# Reading a nanobody interface on Daxx, edit by edit

A phenylalanine juts from a helix of human Death domain-associated protein 6 (Daxx), with positive charges on one side and a histidine-bearing loop on the other. Here a designed nanobody is edited against that surface. Every structure and outcome is a model's prediction, and real binding may differ.

The target: GPLGSGKKCYKLENEKLFEEFLELCKMQTADHPEVVPFLYNRQQRAHSLFLASAEFCNILSRVLSRARSRPAKLYVYINELCTVLKAHSAKKKLN

The starting nanobody: EVQLVESGGGLVQAGGSLRLSCVASGITLSGQLTAWYRQPPGNERDWVATIHDDDTEYADSVKGRFTVSRDNAKNTLYLQMNSLEPEDTATYYCWDFNNEIWGQGTLVTVSS

Structure prediction before any mutation:
């Protein structure tokens, strides 16, 4: 048959994956309590289309897998996610 | 080799101002999640401010008085401290999250 009629919306999946990553951070960054709020605020400012995208789903899945297998590198993965979310930040006016 | 070197600390009267610097070598601060922390004498290290790109966050105790910024050309992180209080007396450290490295610290003493 023809290719699918539209892109799959990953909004709910991505929200779940992001919350899983935040929970991992809460457990492993206790000495830096500002990290989780900073990351959450960055996500709140990102474009809704990106937050619902397959691209973000792939990034979140990769970051979670790496953070679970290499916990000593957690801050590298946090920085990567901060950078990606900033790159898709909504402008200060309404979307 | 990654290194962070703080400077600018000293003795200042309450109500005064100081600007701290943290010069980085071996890494480029642009794009890095970095922060200032402080350790009052005999106490634990407390978070002060965090910067990533042009986004900043501050501890409640310093909001409105302290400003963190970065000069990419000089690869330097700054902490502008205004309206200093004796409770701000501490050794101030910069921190880079990716490399998990502290500077050696710079002492700020605020006298009443």
């Amino acid at each position: 048959g023809p290719l699918g009629s539209g892109k799959k919306c990953y909004k709910l999946e991505n929200e779940k994956l992001f919350e899983e990553f935040l929970e991992l951070c809460k457990m492993q960054t206790a000495d830096h309590p500002e990290v989780v709020p900073f990351l959450y605020n960055r996500q709140q400012r990102a474009h809704s289309l990106f937050l619902a995208s397959a691209e973000f789903c792939n990034i979140l899945s990769r970051v979670l897998s790496r953070a679970r297998s290499r916990p000593a590198k957690l801050y590298v993965y946090i920085n990567e996610l901060c950078t990606v979310l900033k790159a898709h930040s909504a402008k200060k006016k309404l979307n | 080799e990654v290194q962070l070197v703080e400077s600018g600390g000293g003795l200042v009267q309450a109500g005064g101002s100081l600007r701290l610097s943290c010069v980085a070598s071996g890494i480029t601060l642009s794009g890095q999640l970095t922060a200032w922390y402080r350790q009052p004498p005999g106490n634990e290290r407390d978070w002060v401010a965090t910067i990533h790109d042009d986004d900043t966050e501050y501890a409640d105790s310093v909001k409105g008085r302290f400003t963190v910024s970065r000069d990419n050309a000089k690869n330097t992180l700054y902490l502008q401290m205004n309206s200093l209080e004796p409770e701000d007396t501490a050794t101030y450290y910069c921190w880079d999250f990716n490399n998990e490295i502290w500077g050696q610290g710079t002492l700020v003493t605020v006298s009443s």

Numbering runs sequentially along each chain, with no antibody scheme. The phenylalanine is target F38, initially surrounded by binder L33, T50, H52, D55 and E57. The binder's CDR2 loop faces target R42, R45 and K86, while CDR3 meets target H32, Y75 and N79. Each mutant is compared with the baseline, the best design so far.

## A35→E and D55→S

What happens when a negative charge leaves CDR2 and another appears in CDR1? The mutant ranks far lower, with no reliable pose. Binder D55 forms salt bridges with target R42, R45 and K86, which serine cannot do, and A35 lies near target E34, which could repel a glutamate. Either edit might be responsible.

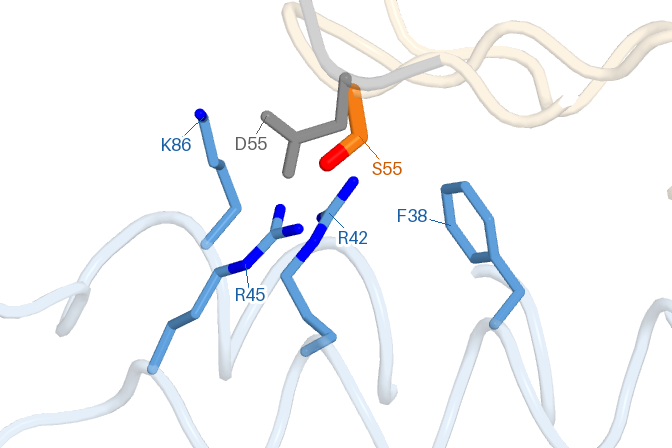
D55→S laid onto the earlier pose near target F38, R42, R45 and K86, with the old side chain gray, the new orange and target residues blue. Throughout, dashed lines are the polar contacts of just the one model drawn; the text follows the consensus of the predictions, so the two can differ.

## D55→E and F97→Y

How about a longer acid and an added hydroxyl? This pair ranks higher and becomes the baseline. In CDR3, Y97 keeps the ring's contacts with target H32, V35 and Y75 and adds a hydrogen bond to E34. Binder E55 retains only the salt bridge to target R42, which binder E57 now shares and H52 leaves. The new hydrogen bond is a plausible source of the gain.

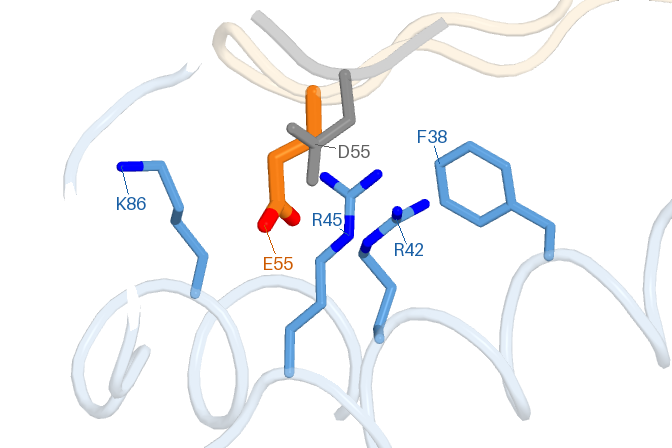
D55→E beside target F38, R42, R45 and K86.

## D53→E and Y97→R

Can arginine replace that tyrosine while a CDR2 acid lengthens? The design ranks far lower, and the model cannot place it confidently. Binder D53 rests against target K86. Arginine at 97 could in principle pair with target E34, but it gives up the ring that fits among H32, V35 and Y75.

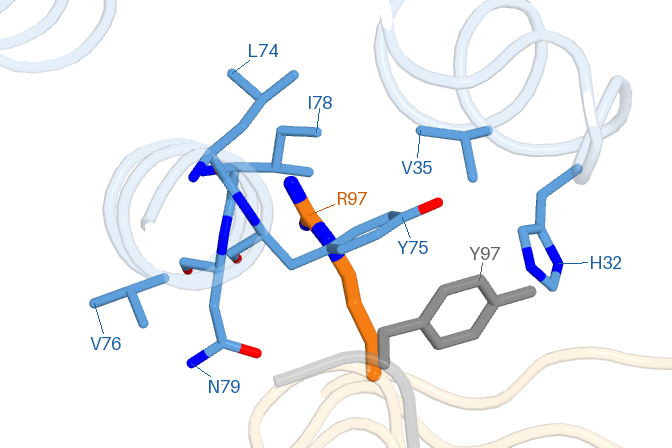
Y97→R laid onto the earlier pose near target H32, V35 and Y75.

## H52→F and D53→I

What if CDR2 turns greasier? The mutant ranks higher, and both edits carry forward. Binder F52 loses histidine's hydrogen bond to target T83 but lies against F38, C82, T83 and now K86. I53 touches target K86 as aspartate did, and binder E55 regains a salt bridge there. A larger nonpolar ring may suit this patch.

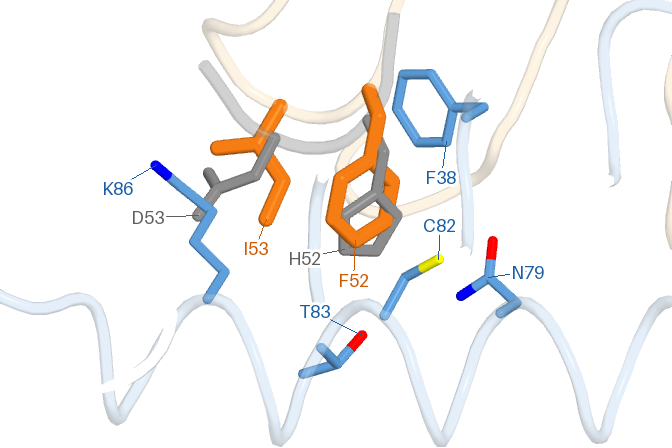
H52→F and D53→I with target F38, C82, T83 and K86.

## T50→S and E57→G

What comes of trimming two CDR2 side chains? A far lower ranking, and a shifted pose. Glycine gives up E57's salt bridges to target R42 and R45 and only grazes F38. Binder S50 finds the backbone of target E34, but binder G31 and L33 lose their backbone hydrogen bonds to target N79.

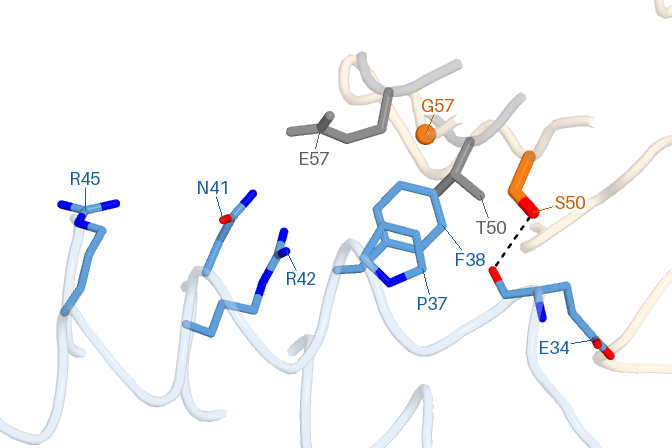
E57→G and T50→S near target E34, F38, R42 and R45.

## G31→V and D54→S

How does a bulkier CDR1 fare with one acid fewer in CDR2? It ranks lower. Binder V31 keeps the backbone hydrogen bond to target N79, while S54 loses the salt bridge to K86. That loss may matter, though valine could also strain a loop shaped around glycine.

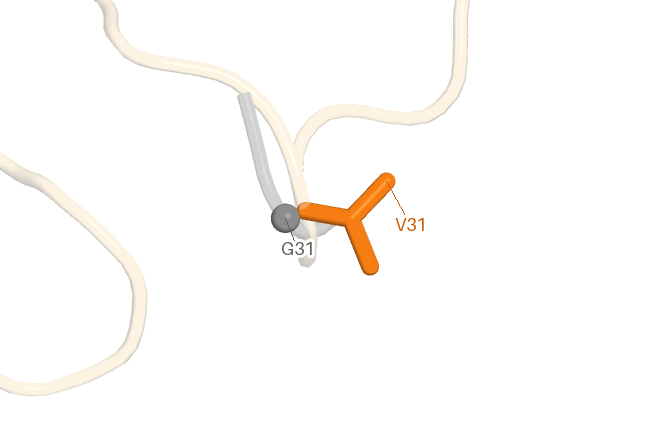
G31→V, with no target residue close enough to draw.

## D54→Q and E57→Y

And if two acids become neutral? The mutant ranks far lower. Binder Q54 drifts off target K86, and Y57 touches F38 without bridging to R42 or R45. Binder E55 also loses its packing on target R42 and K86, so the whole charged edge appears to loosen.

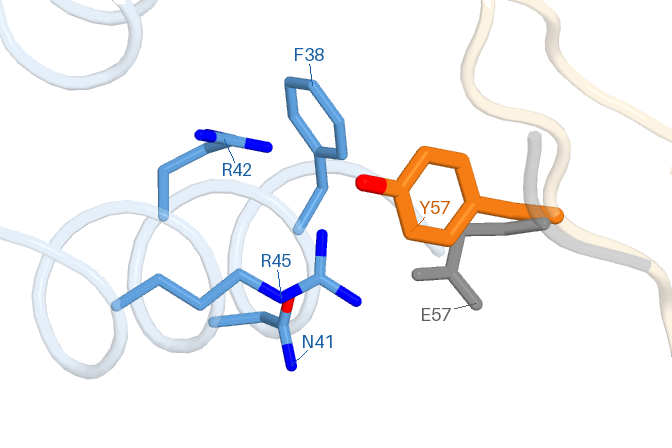
E57→Y near target F38, N41, R42 and R45.

## D54→E and Y97→F

Do two conservative swaps make a difference? They rank far lower. Binder E54 preserves the salt bridge to target K86, while F97 stays against V35 and Y75 but cannot hydrogen-bond to E34. The missing hydroxyl is a suspect, though the contacts hardly explain so large a drop.

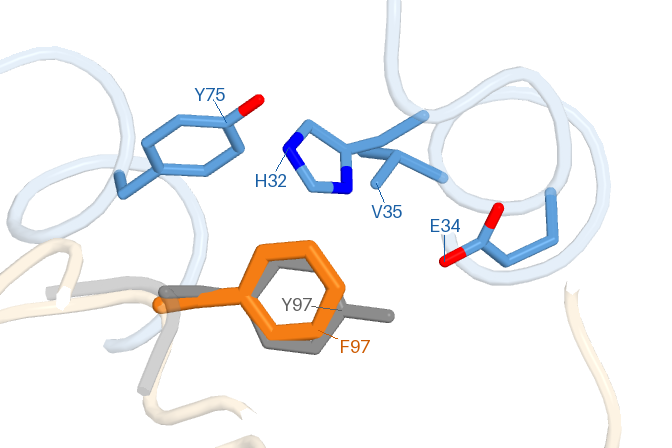
Y97→F among target H32, E34, V35 and Y75.

## I53→D and N98→V

What about restoring aspartate at 53 and putting valine in CDR3? The result ranks higher and is the new baseline. Binder D53 still touches target K86, and V98 keeps N79 but leaves V76. Elsewhere, binder E57 recovers a hydrogen bond to target N41, Y97 settles against H32, and E55 loses its bridge to K86. These small shifts single out neither edit.

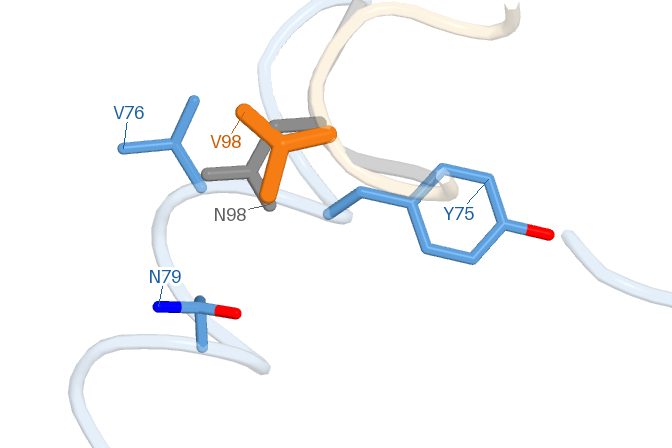
N98→V beside target Y75, V76 and N79.

## F52→T and V98→L

What if position 52 shrinks as 98 grows? This mutant ranks far lower. Binder T52 reaches only target F38, abandoning C82, T83 and K86, and L98 trades N79 for V76. Both CDR1 backbone bonds to target N79 vanish too. The ring at 52 may help seat the whole binder.

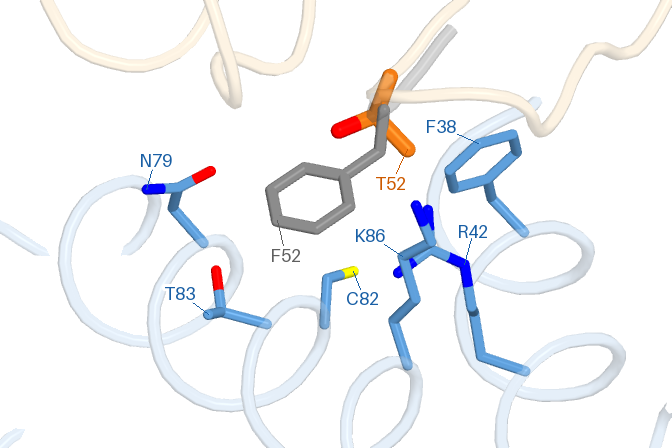
F52→T with target F38, C82, T83 and K86.

## L33→P and E57→K

How do a proline and a charge reversal play out? The pair ranks far lower. Binder P33, which has no backbone NH to donate, loses both L33's hydrogen bond to target N79 and its contact with F38. K57 still touches target F38 but loses N41 and R42, whose positive charge probably repels it.

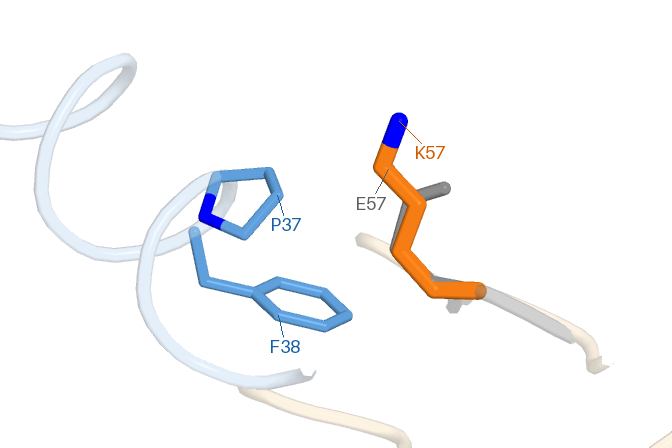
E57→K near target P37 and F38, with the old binder laid onto the new pose.

## Y97→R and E100→S

What does arginine at 97 do alongside a smaller residue at 100? The design ranks far lower, and no dependable pose emerges. In the baseline, binder Y97 and E100 both lean on target Y75. Arginine has now accompanied this collapse with different partner edits, suggesting that 97 needs its ring.

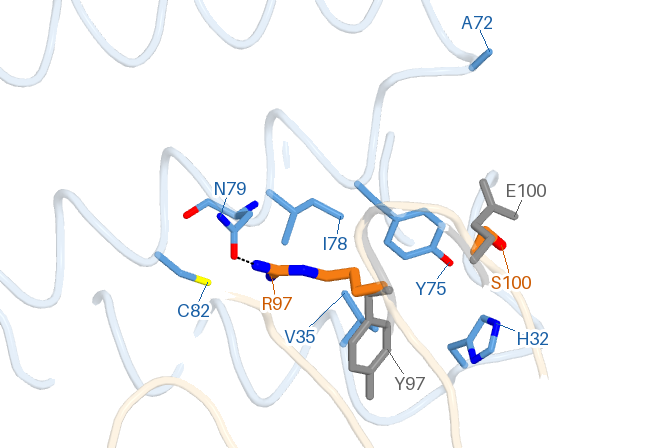
Y97→R and E100→S near target H32, V35 and Y75.

## E57→D and Y97→F

What if an acid shortens and the tyrosine sheds its hydroxyl? The mutant ranks lower. Binder D57 keeps the salt bridge to target R42 but no longer reaches N41. F97 again lacks the hydrogen bond to target E34, a loss shared with the earlier Y97→F mutant.

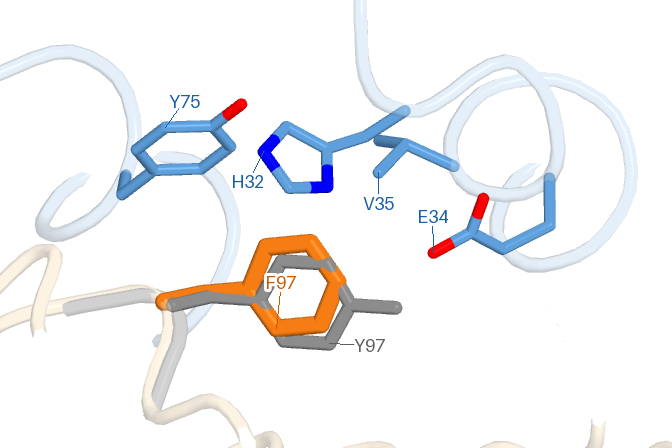
Y97→F beside target H32, E34, V35 and Y75.

## D54→H and E55→D

How does histidine at 54 combine with a shorter acid next door? It ranks about level, so the baseline stays. Binder H54 makes no lasting target contact, but D55 bridges to K86 as well as R42 and R45. One acid may be covering for the other.

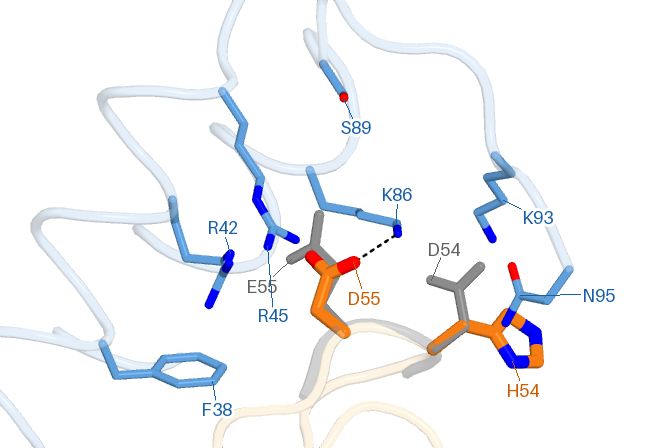
E55→D and D54→H near target R42, R45 and K86.

## T50→S and I51→L

What do two subtle edits early in CDR2 bring? A lower ranking. Binder S50 still touches target F38, and L51 loses only a glancing contact with it. The contacts say little here, though replacing two β-branched residues might loosen the strand.

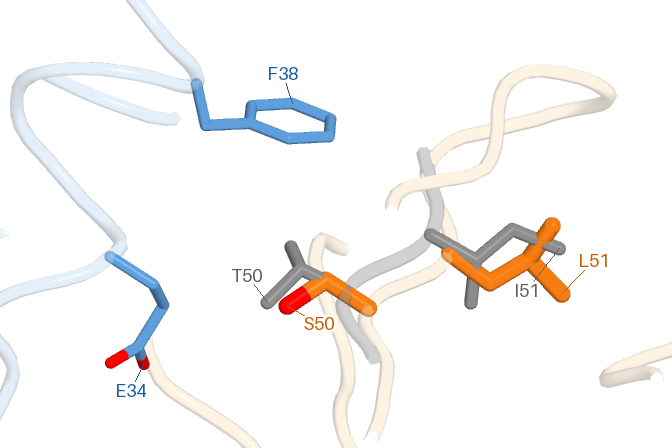
T50→S and I51→L near target E34 and F38.

## F52→Y and W95→F

Can one aromatic stand in for another? The ranking is essentially unchanged, and neither edit is kept. Binder Y52 holds target F38, C82, T83 and K86 and adds a hydrogen bond to T83. F95 meets target H32 as tryptophan does. Both sites seem to accept a different ring.

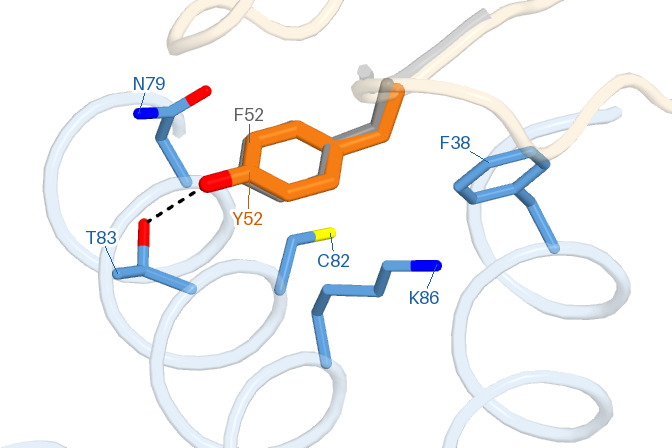
F52→Y with target F38, C82, T83 and K86.

## L33→F and E57→T

What about a ring in CDR1 and threonine at 57? This design ranks far lower. Binder F33 reaches target I78 as well as F38, but both CDR1 backbone bonds to N79 disappear. T57 loses target N41 and R42. Added bulk and lost charge could each contribute.

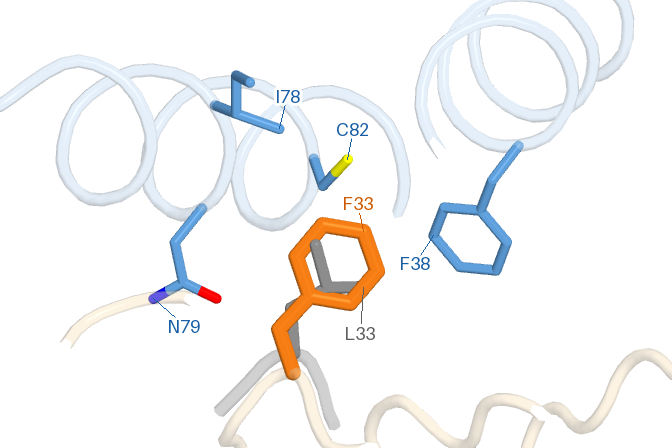
L33→F near target F38, I78 and N79.

## E55→D and E57→D

What if both glutamates shorten? The mutant ranks about the same and is not adopted. Binder D57 lets go of target N41 and R42, while D55 bridges to R42, R45 and K86. The acids appear able to share the work.

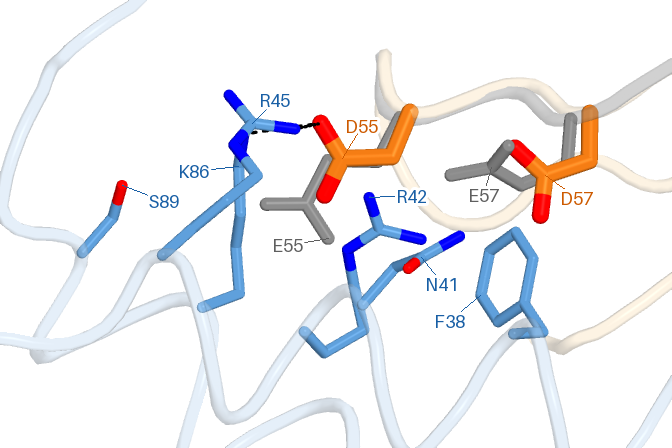
E55→D and E57→D near target N41, R42, R45 and K86.

## What this target wants

The best design carries H52→F, D55→E, F97→Y and N98→V. It ranks far higher than the start, with a confidently predicted interface.

Its sequence: EVQLVESGGGLVQAGGSLRLSCVASGITLSGQLTAWYRQPPGNERDWVATIFDDETEYADSVKGRFTVSRDNAKNTLYLQMNSLEPEDTATYYCWDYVNEIWGQGTLVTVSS

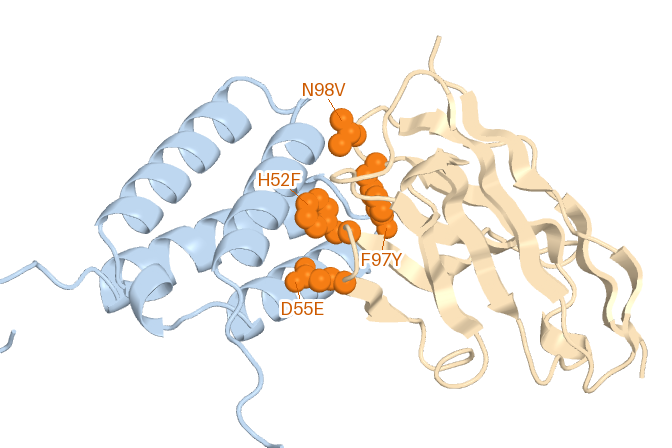
The final complex, with the target pale blue, the binder pale orange and side chains that differ from the start as orange spheres.

The predictions favor an aromatic ring, phenylalanine or tyrosine, at binder 52 to cover target F38, C82 and T83. At 97 they favor tyrosine, with its ring among target H32, V35 and Y75 and its hydroxyl on E34. Binder W95 and framework Y37 and W102 also surround target H32, while V98 touches N79.

Facing target R42, R45 and K86, they favor acids at binder 54, 55 and 57. Individual salt bridges seem negotiable, but every mutant without an acid at 55 or 57 ranks far lower. They also favor keeping binder G31 and L33, whose backbones hold target N79, along with T50 and I51.

The edits to avoid, by these predictions, are arginine at 97, a small residue at 52, proline or phenylalanine at 33, and neutral or positive residues at 57. Since every mutant pairs two edits, these preferences remain inferences.